Biochemist: The target, a cupin domain-containing protein from Enterobacterales, ends in a lysine at the tip of a proline-rich tail. A 78-residue minibinder is modelled against that tail and a nearby loop.

The target sequence is MRWPQHALVICTAAMLSLLTFSAHAHGDKRSGVETETLLESEHAWDGTQYSAYPQGTPQLSVLKITIPPNSSLAWHQHPIPNAVYVQSGVVTVEKKSNGETRQVTAGQVLPEMVDTAHRGYTGNEGAVLIAFYAGKKGVPLPEPVK

The starting binder is MTPEQRRELRRLRIALNNAEFNYAMFIMARKSTVRAVRQSGELTPRLRERLELIAEEMEETAAKIREVKRQIREVEAQ

Predicted starting complex, target first:
């Protein structure tokens, strides 16, 4: 939990089993349920505030997107909020209007922009994304833009 | 094969792979839009415009795929 401090904490617990034991905080993790917040945000990654969830019949969508290395998605947007978990690899998301970027790596979650043209691209390592859309019936997922 | 030819083929194969990936993504976008038409029970002006844009992007991407494949054959024939 407290990594910067736990080079320190490991040293405290390590006097019991220094050579075979790298994490004394075992009791906390071994004995119970762990919860880690991966995303809690009222804003997209570019700082834009989310307005509202869509009105109408809710329809959740979860997409698994596999992006090859050295690839770039076409520019697109969507009218619904979504969160993108990076299951593996590295993706960079780019805002079309000003070129602002955000790199996202495995284990991280990106709060994506709404109604804003963007794309994702990969370098030498591809990426697998899990995108969660809080949508509504009758509204299609990503809309291509020019 | 010269080093220059090898570099050019690598560039062209990356471009081809990217174009084919985006073509597949447009197919998925078309499927999602058709599903939305079915769910709403009508082809609204917005959904029609979206299908037209997807079709245009698919045509442009298919043309890019053909051109890159042609260039690959040209380099390989040197």
């Amino acid at each position: 939990m407290r990594w910067p401090q736990h080079a320190l904490v490991i040293c405290t617990a390590a006097m019991l089993s220094l050579l075979t034991f790298s994490a004394h905080a075992h009791g906390d993790k071994r004995s119970g349920v762990e919860t880690e917040t991966l995303l809690e945000s009222e804003h997209a990654w570019d700082g834009t505030q989310y307005s509202a969830y869509p009105q109408g019949t809710p329809q959740l969508s979860v997409l698994k997107i596999t992006i090859p290395p050295n690839s770039s998605l076409a520019w697109h947007q969507h009218p619904i909020p979504n969160a993108v978990y990076v299951q593996s690899g590295v993706v960079t998301v780019e805002k079309k209007s000003n070129g602002e970027t955000r790199q996202v790596t495995a284990g991280q979650v990106l709060p994506e922009m709404v109604d804003t043209a963007h794309r994702g691209y990969t370098g030498n390592e591809g990426a697998v994304l899990i995108a969660f859309y809080a949508g509504k019936k009758g509204v299609p997922l990503p809309e291509p833009v020019k | 094969m010269t080093p220059e030819q090898r570099r050019e083929l690598r560039r062209l194969r990356i471009a081809l792979n990217n174009a084919e990936f985006n073509y597949a993504m447009f197919i998925m976008a078309r499927k999602s839009t058709v599903r939305a038409v079915r769910q709403s029970g009508e082809l609204t002006p917005r959904l029609r415009e979206r299908l037209e844009l997807i079709a245009e992007e698919m045509e442009e991407t298919a043309a890019k795929i053909r051109e890159v494949k042609r260039q690959i054959r040209e380099v390989e024939a040197q």

How do they meet?

Structural biologist: That lysine, K146, forms salt bridges with E56, E57 and E60 on the binder's second helix. The first helix runs from the target's S71–A74 loop to the tail around G138–L141. All the structures are predicted, and every verdict on binding is computed from them rather than measured.

Biochemist: Can you tell me whether changing the binder with N18L, F26Y and R46K improves or worsens binding?

Structural biologist: It greatly worsens predicted binding. In the starting design, N18 hydrogen-bonds to the target's S72 backbone, F26 rests against A74 and P144, and R46 pairs with E143. Leucine cannot make that hydrogen bond, but the mutant has no reliable pose, so I can't assign blame.

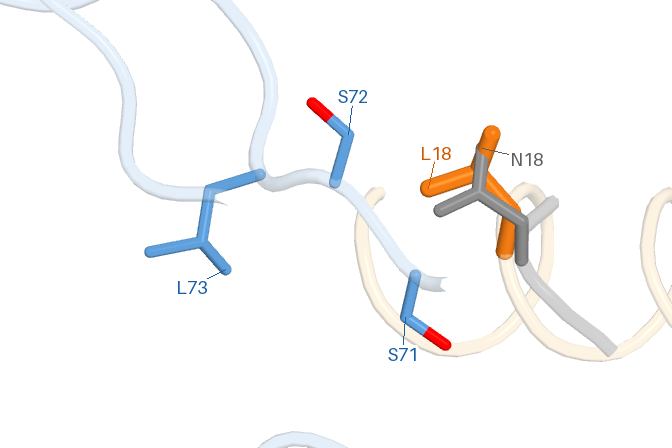
N18L beside target S71, S72 and L73, with the old side chain gray, the new one orange and target residues blue. Each close-up shows one of several predicted models, with close polar atoms joined by dashes; the text follows the consensus of the predictions, so the two can differ.

Biochemist: Is the N18S, A36F mutant a stronger binder than the working design?

Structural biologist: No, it is predicted to be far weaker, and its placement is uncertain. Serine may be too short to reach the target's S72 backbone. A36, on the first helix, lies against target G138 and P140, where a phenyl ring may not fit.

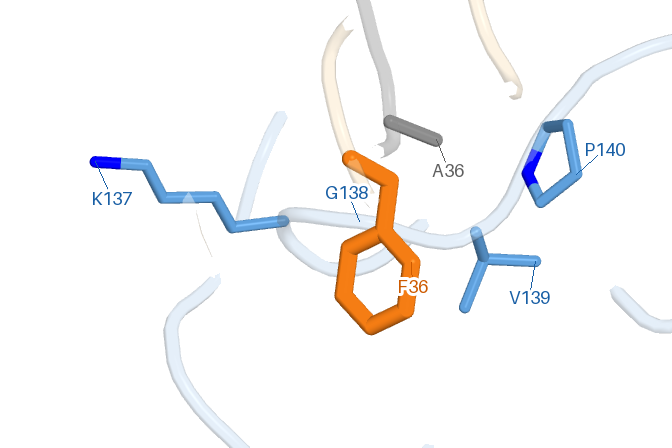
A36F with target K137, G138, V139 and P140.

Biochemist: Is R50K with I54Q, both on the second helix, stronger or weaker?

Structural biologist: Much weaker in the prediction, with no trustworthy pose. R50 forms a salt bridge with target E143 and hydrogen-bonds to the L141 and P142 backbone, while I54 touches P144. Lysine keeps the charge with fewer donor groups, and glutamine puts a polar amide by a proline ring. Either could matter.

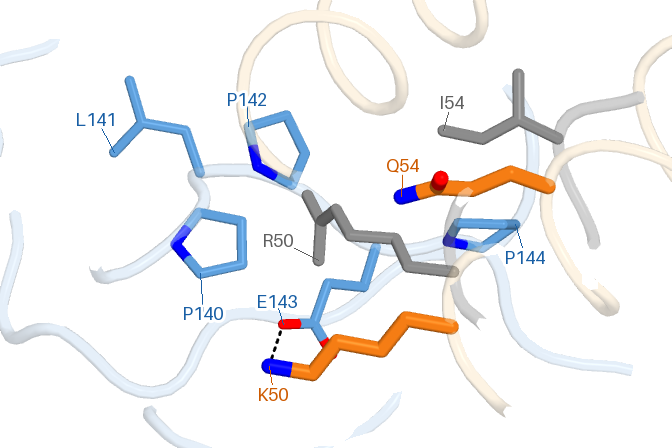
R50K and I54Q along target P140 to P144.

Biochemist: Evaluate A36V with E57D: better binder, worse or equivalent?

Structural biologist: A far worse one, computationally, and the model cannot place it with confidence. Valine's branch may crowd target G138 and P140, and aspartate shortens the reach toward K146.

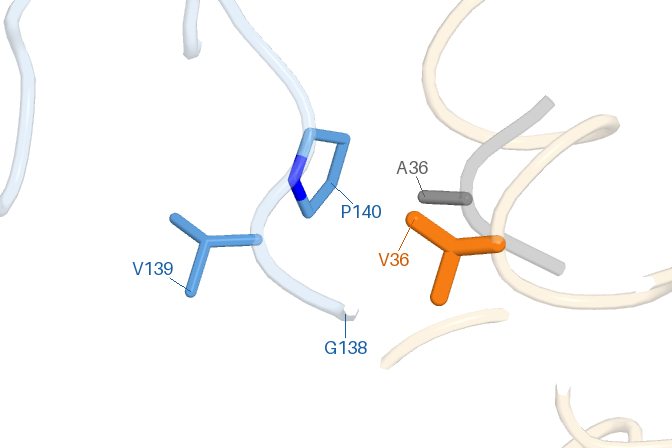
A36V with target G138, V139 and P140.

Biochemist: Do S32A, R46F and E56Q together improve or worsen binding?

Structural biologist: They worsen it sharply in the model, leaving no dependable pose. Each removes a polar group used at the tail: S32's hydroxyl bonds to the target's L141 backbone, R46's charge pairs with E143, and E56's pairs with K146.

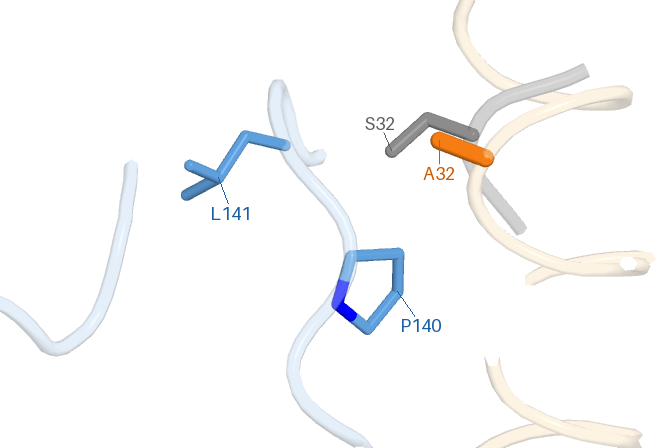
S32A beside target P140 and L141.

Biochemist: Is the N22D, Q39W, R50F mutant stronger?

Structural biologist: No, it is expected to be far weaker, and its pose is unresolved. N22 hydrogen-bonds to the target backbone at S72 and A74, and aspartate lacks its donor group. Bulky rings also replace Q39, which bonds to the G138 backbone, and R50, which pairs with E143.

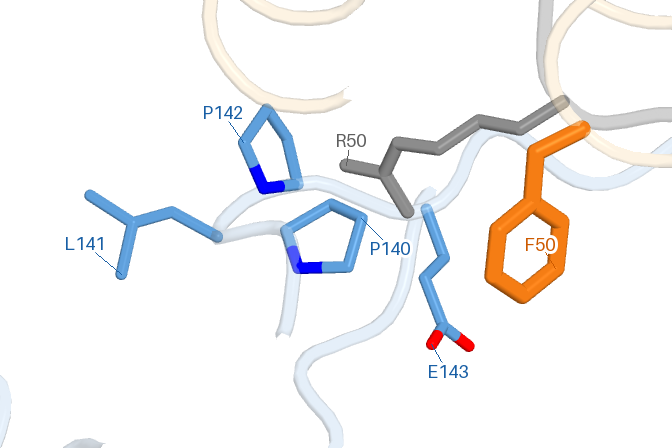
R50F with target P140, L141, P142 and E143.

Biochemist: Is N22Y with T33E stronger or weaker?

Structural biologist: Far weaker, as predicted, with no convincing placement. Tyrosine probably cannot reproduce the compact amide's bonds to target S72 and A74. T33 only grazes P140, though glutamate there adds bulk and charge. The starting design remains the working design.

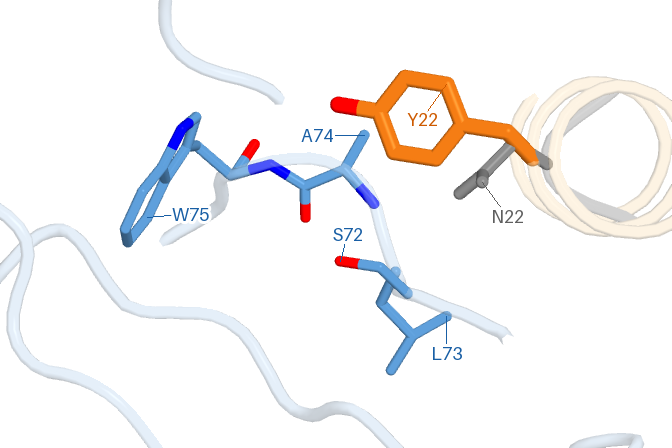
N22Y, laid onto the earlier design's pose, with target S72, L73, A74 and W75.

Biochemist: Evaluate L53F with E57I: better, worse or equivalent?

Structural biologist: Equivalent by prediction, so neither is kept. F53 retains leucine's contacts with target P144 and K146 and adds V145, while I57 loses the salt bridge to K146. Either that bridge is dispensable or the added packing compensates.

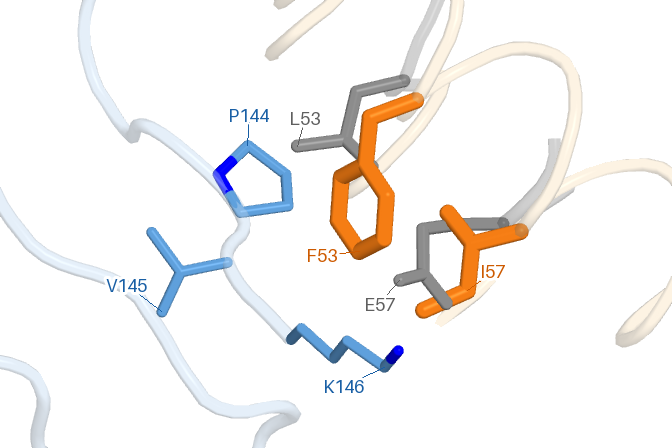
L53F and E57I with target P144, V145 and K146.

Biochemist: Can you tell me whether M28F with S40L improves or worsens binding?

Structural biologist: It improves predicted binding, and this becomes the working design. Neither of these first-helix positions had a steady contact. Now F28 lies against the target's strand residue L63 and tail residue P142, and L40 meets G138. Covering more nonpolar surface plausibly helps, though the changes share the credit.

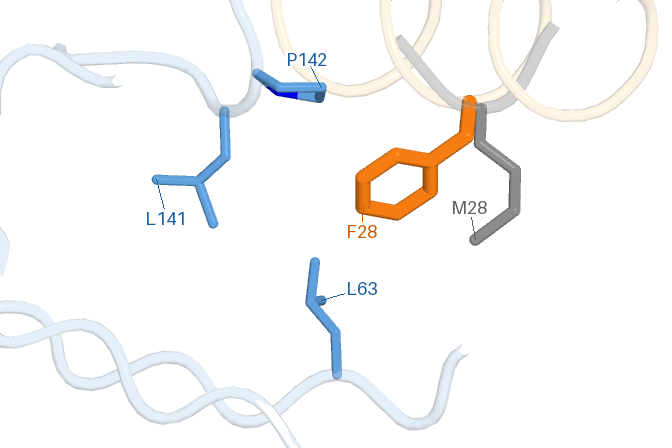
M28F with target L63, L141 and P142.

Biochemist: Is the F21W, F28H, Q39M mutant stronger than that design?

Structural biologist: No, it is modelled as far weaker. W21 keeps phenylalanine's contacts with target I67, P68 and L73, and adds I65 and a backbone hydrogen bond at T66. But the more polar H28 loses L63 and only brushes the tail, and M39 cannot make glutamine's hydrogen bonds to Q59 and G138. Those losses may outweigh the gains.

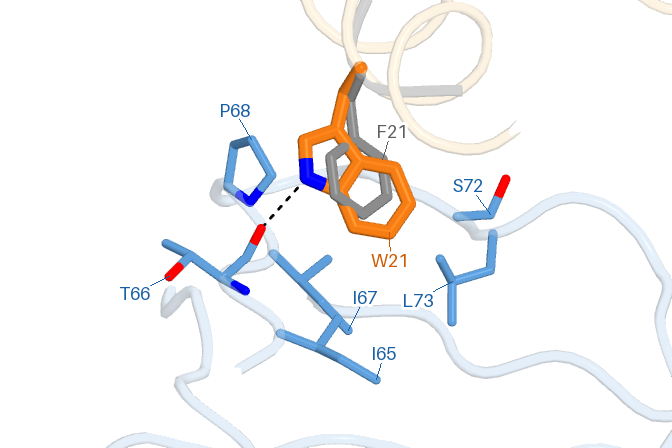
F21W with target I65 to P68, S72 and L73.

Biochemist: Is I14T with A36P stronger or weaker?

Structural biologist: Weaker, the prediction says. T14 still touches target N70, and P36 still touches G138 and P140. Farther along, however, binder Q39 loses its bond to Q59 and L40 leaves G138. Proline lacks a backbone NH and may distort this part of the first helix.

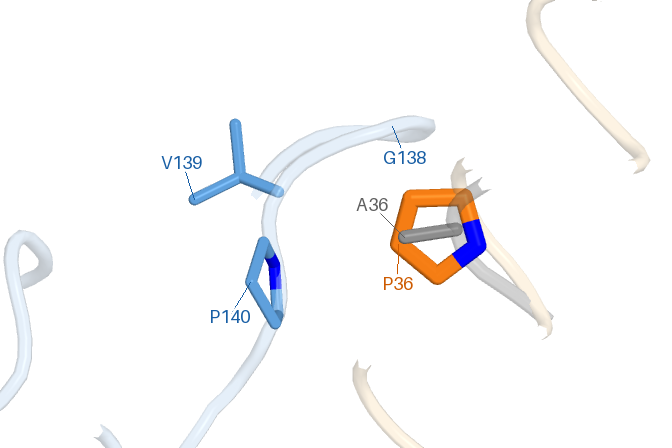
A36P with target G138, V139 and P140.

Biochemist: Evaluate F26I with E60H: better, worse or equivalent?

Structural biologist: A worse binder in the model. F26 spans target A74 and P144, linking loop and tail, whereas the shorter isoleucine holds neither. H60 gives up the salt bridge to K146. The binder's E57 bridge and L53's contact with P144 also go, suggesting a looser hold on the tail's end.

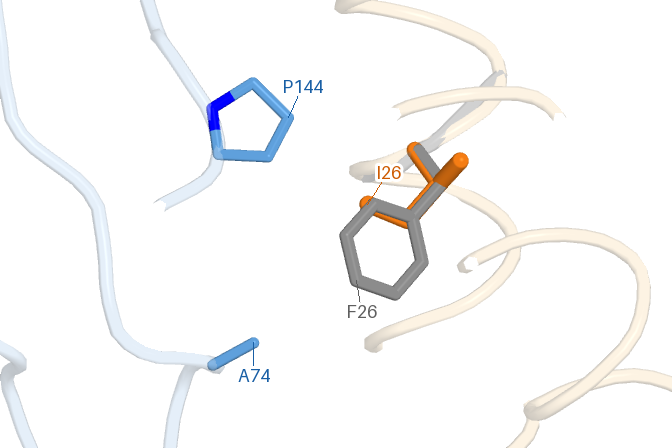
F26I with target A74 and P144.

Biochemist: Do N18V, F28R and R50M improve or worsen binding?

Structural biologist: They worsen the prediction greatly. V18 still touches target S71 but cannot bond to S72. R28 leaves the nonpolar L63 and P142 patch, a poor setting for a charge. M50 stays against P140 and E143 without the P142 backbone bond. Some new packing elsewhere evidently fails to compensate.

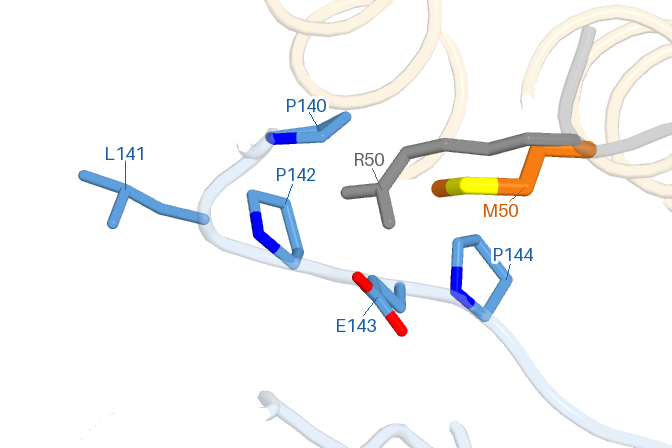
R50M along target P140 to P144.

Biochemist: Is the F28Y, I54L mutant stronger?

Structural biologist: No, it is predicted to be equivalent, and the working design stays. Tyrosine keeps a ring against target L63 and P142, and leucine still meets P144, although binder F26 slips off that proline. Both changes largely preserve the original chemistry.

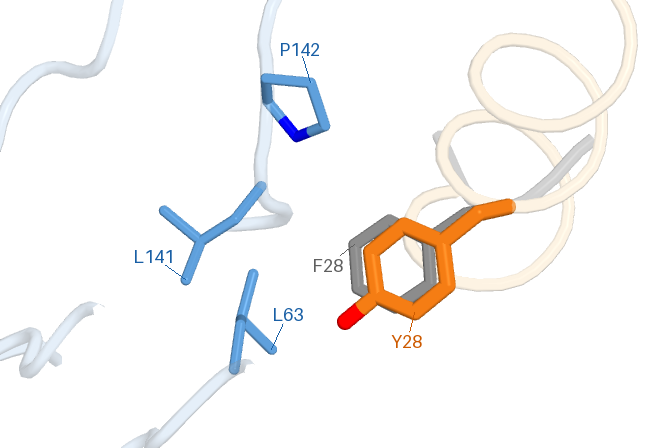
F28Y with target L63, L141 and P142.

Biochemist: Is N22T with E60N stronger or weaker?

Structural biologist: Predicted to be weaker. T22 only skims target S72, losing asparagine's backbone bonds and its contact with L73. Uncharged N60 lets go of K146, and the E57 bridge disappears again. The first helix gains some tail contacts, apparently not enough.

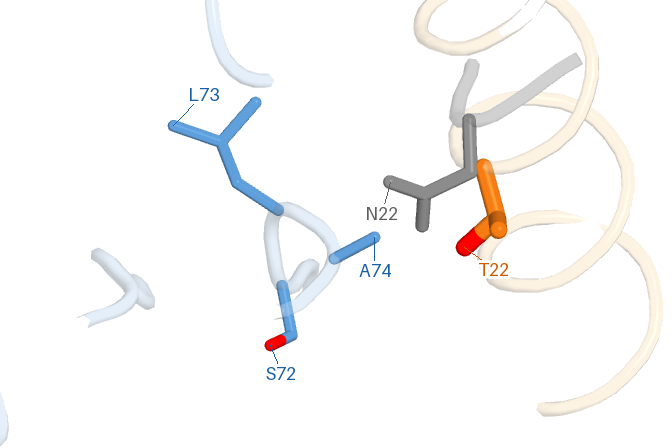
N22T with target S72, L73 and A74.

Biochemist: Evaluate N22T paired with A29G: better, worse or equivalent?

Structural biologist: Far worse, as computed. T22 again fails to bond to the loop. Glycine removes the methyl that A29 sets against target P142, and it tends to destabilize helices. With N22T common to both mutants, A29G appears costlier than E60N.

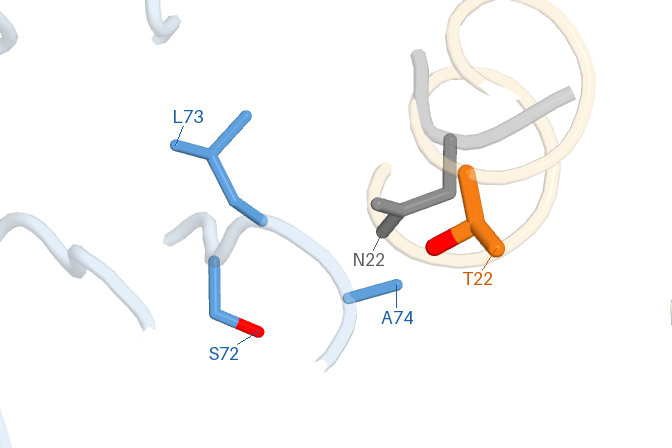
N22T beside the target's S72–A74 loop.

Biochemist: Can you tell me whether N17S with R50T improves or worsens binding?

Structural biologist: It improves it in the prediction, and both changes are carried forward. Position 17 only grazes the target near P68, before and after. T50 touches E143 but loses arginine's P140 contact and P142 backbone bond. Meanwhile, binder R46 gains a salt bridge to target D115, M25 reaches I65 and A36 meets V139. A smaller residue may let the neighbours settle, but the changed residues' own contacts don't explain the gain.

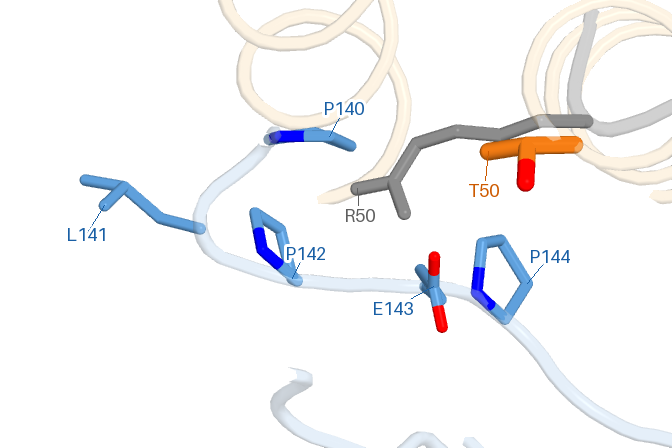
R50T along target P140 to P144.

Biochemist: Is the F21L, S32D, L53T mutant stronger than that working design?

Structural biologist: Yes, it is expected to be stronger, and it is kept. L21 holds target P68 and L73 while giving up I67. D32 retains a hydrogen bond to the L141 backbone and now also rests against that residue. T53 keeps P144 and trades K146 for V145. Binder N22 and A29 gain packing on A74 and P144, though M25 loses I65. The helices may seat better, but no single change can be credited.

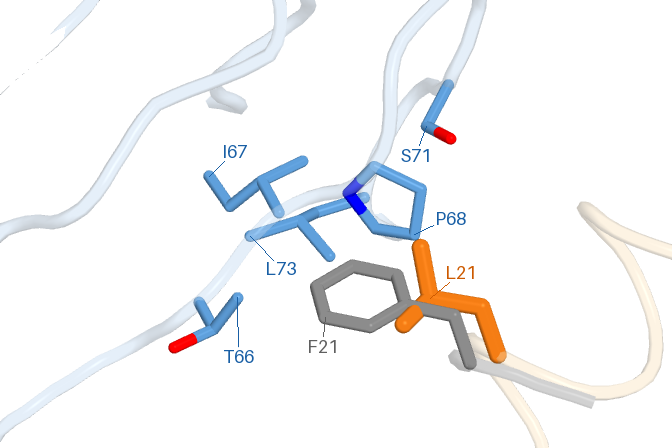
F21L with target T66, I67, P68, S71 and L73.

Biochemist: Which design comes out best overall?

Structural biologist: That one, carrying N17S, F21L, M28F, S32D, S40L, R50T and L53T. Its predicted binding is far better than the start's, and its interface is modelled with confidence.

Its sequence is MTPEQRRELRRLRIALSNAELNYAMFIFARKDTVRAVRQLGELTPRLRETLETIAEEMEETAAKIREVKRQIREVEAQ

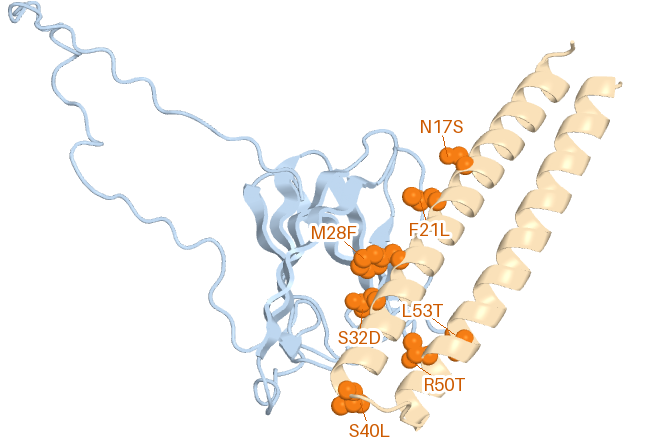
The whole final complex, with the target pale blue, the binder pale orange and side chains that differ from the start as orange spheres.

Biochemist: What does this target want from a binder?

Structural biologist: The predictions favor polar groups that meet its exposed backbone: asparagines at binder positions 18 and 22 for the S72–A74 loop, aspartate or serine at 32 for L141, and glutamine at 39 for G138 and Q59.

They favor nonpolar packing in between: phenylalanine at 26 across A74 and P144, phenylalanine or tyrosine at 28 on L63 and P142, isoleucine or leucine at 54 on P144, and alanines at 29 and 36 close against the tail. Leucine suffices at 21, as does threonine at 50 and 53. For charge, they favor arginine at 46 toward D115 and E143, and glutamates near K146, where E60 seems harder to spare than E57.

They disfavor replacing either asparagine, histidine or arginine at 28, glycine at 29, and bulk or proline at 36. Every mutant combines changes, so these preferences are inferences, and whether any design really binds is unknown.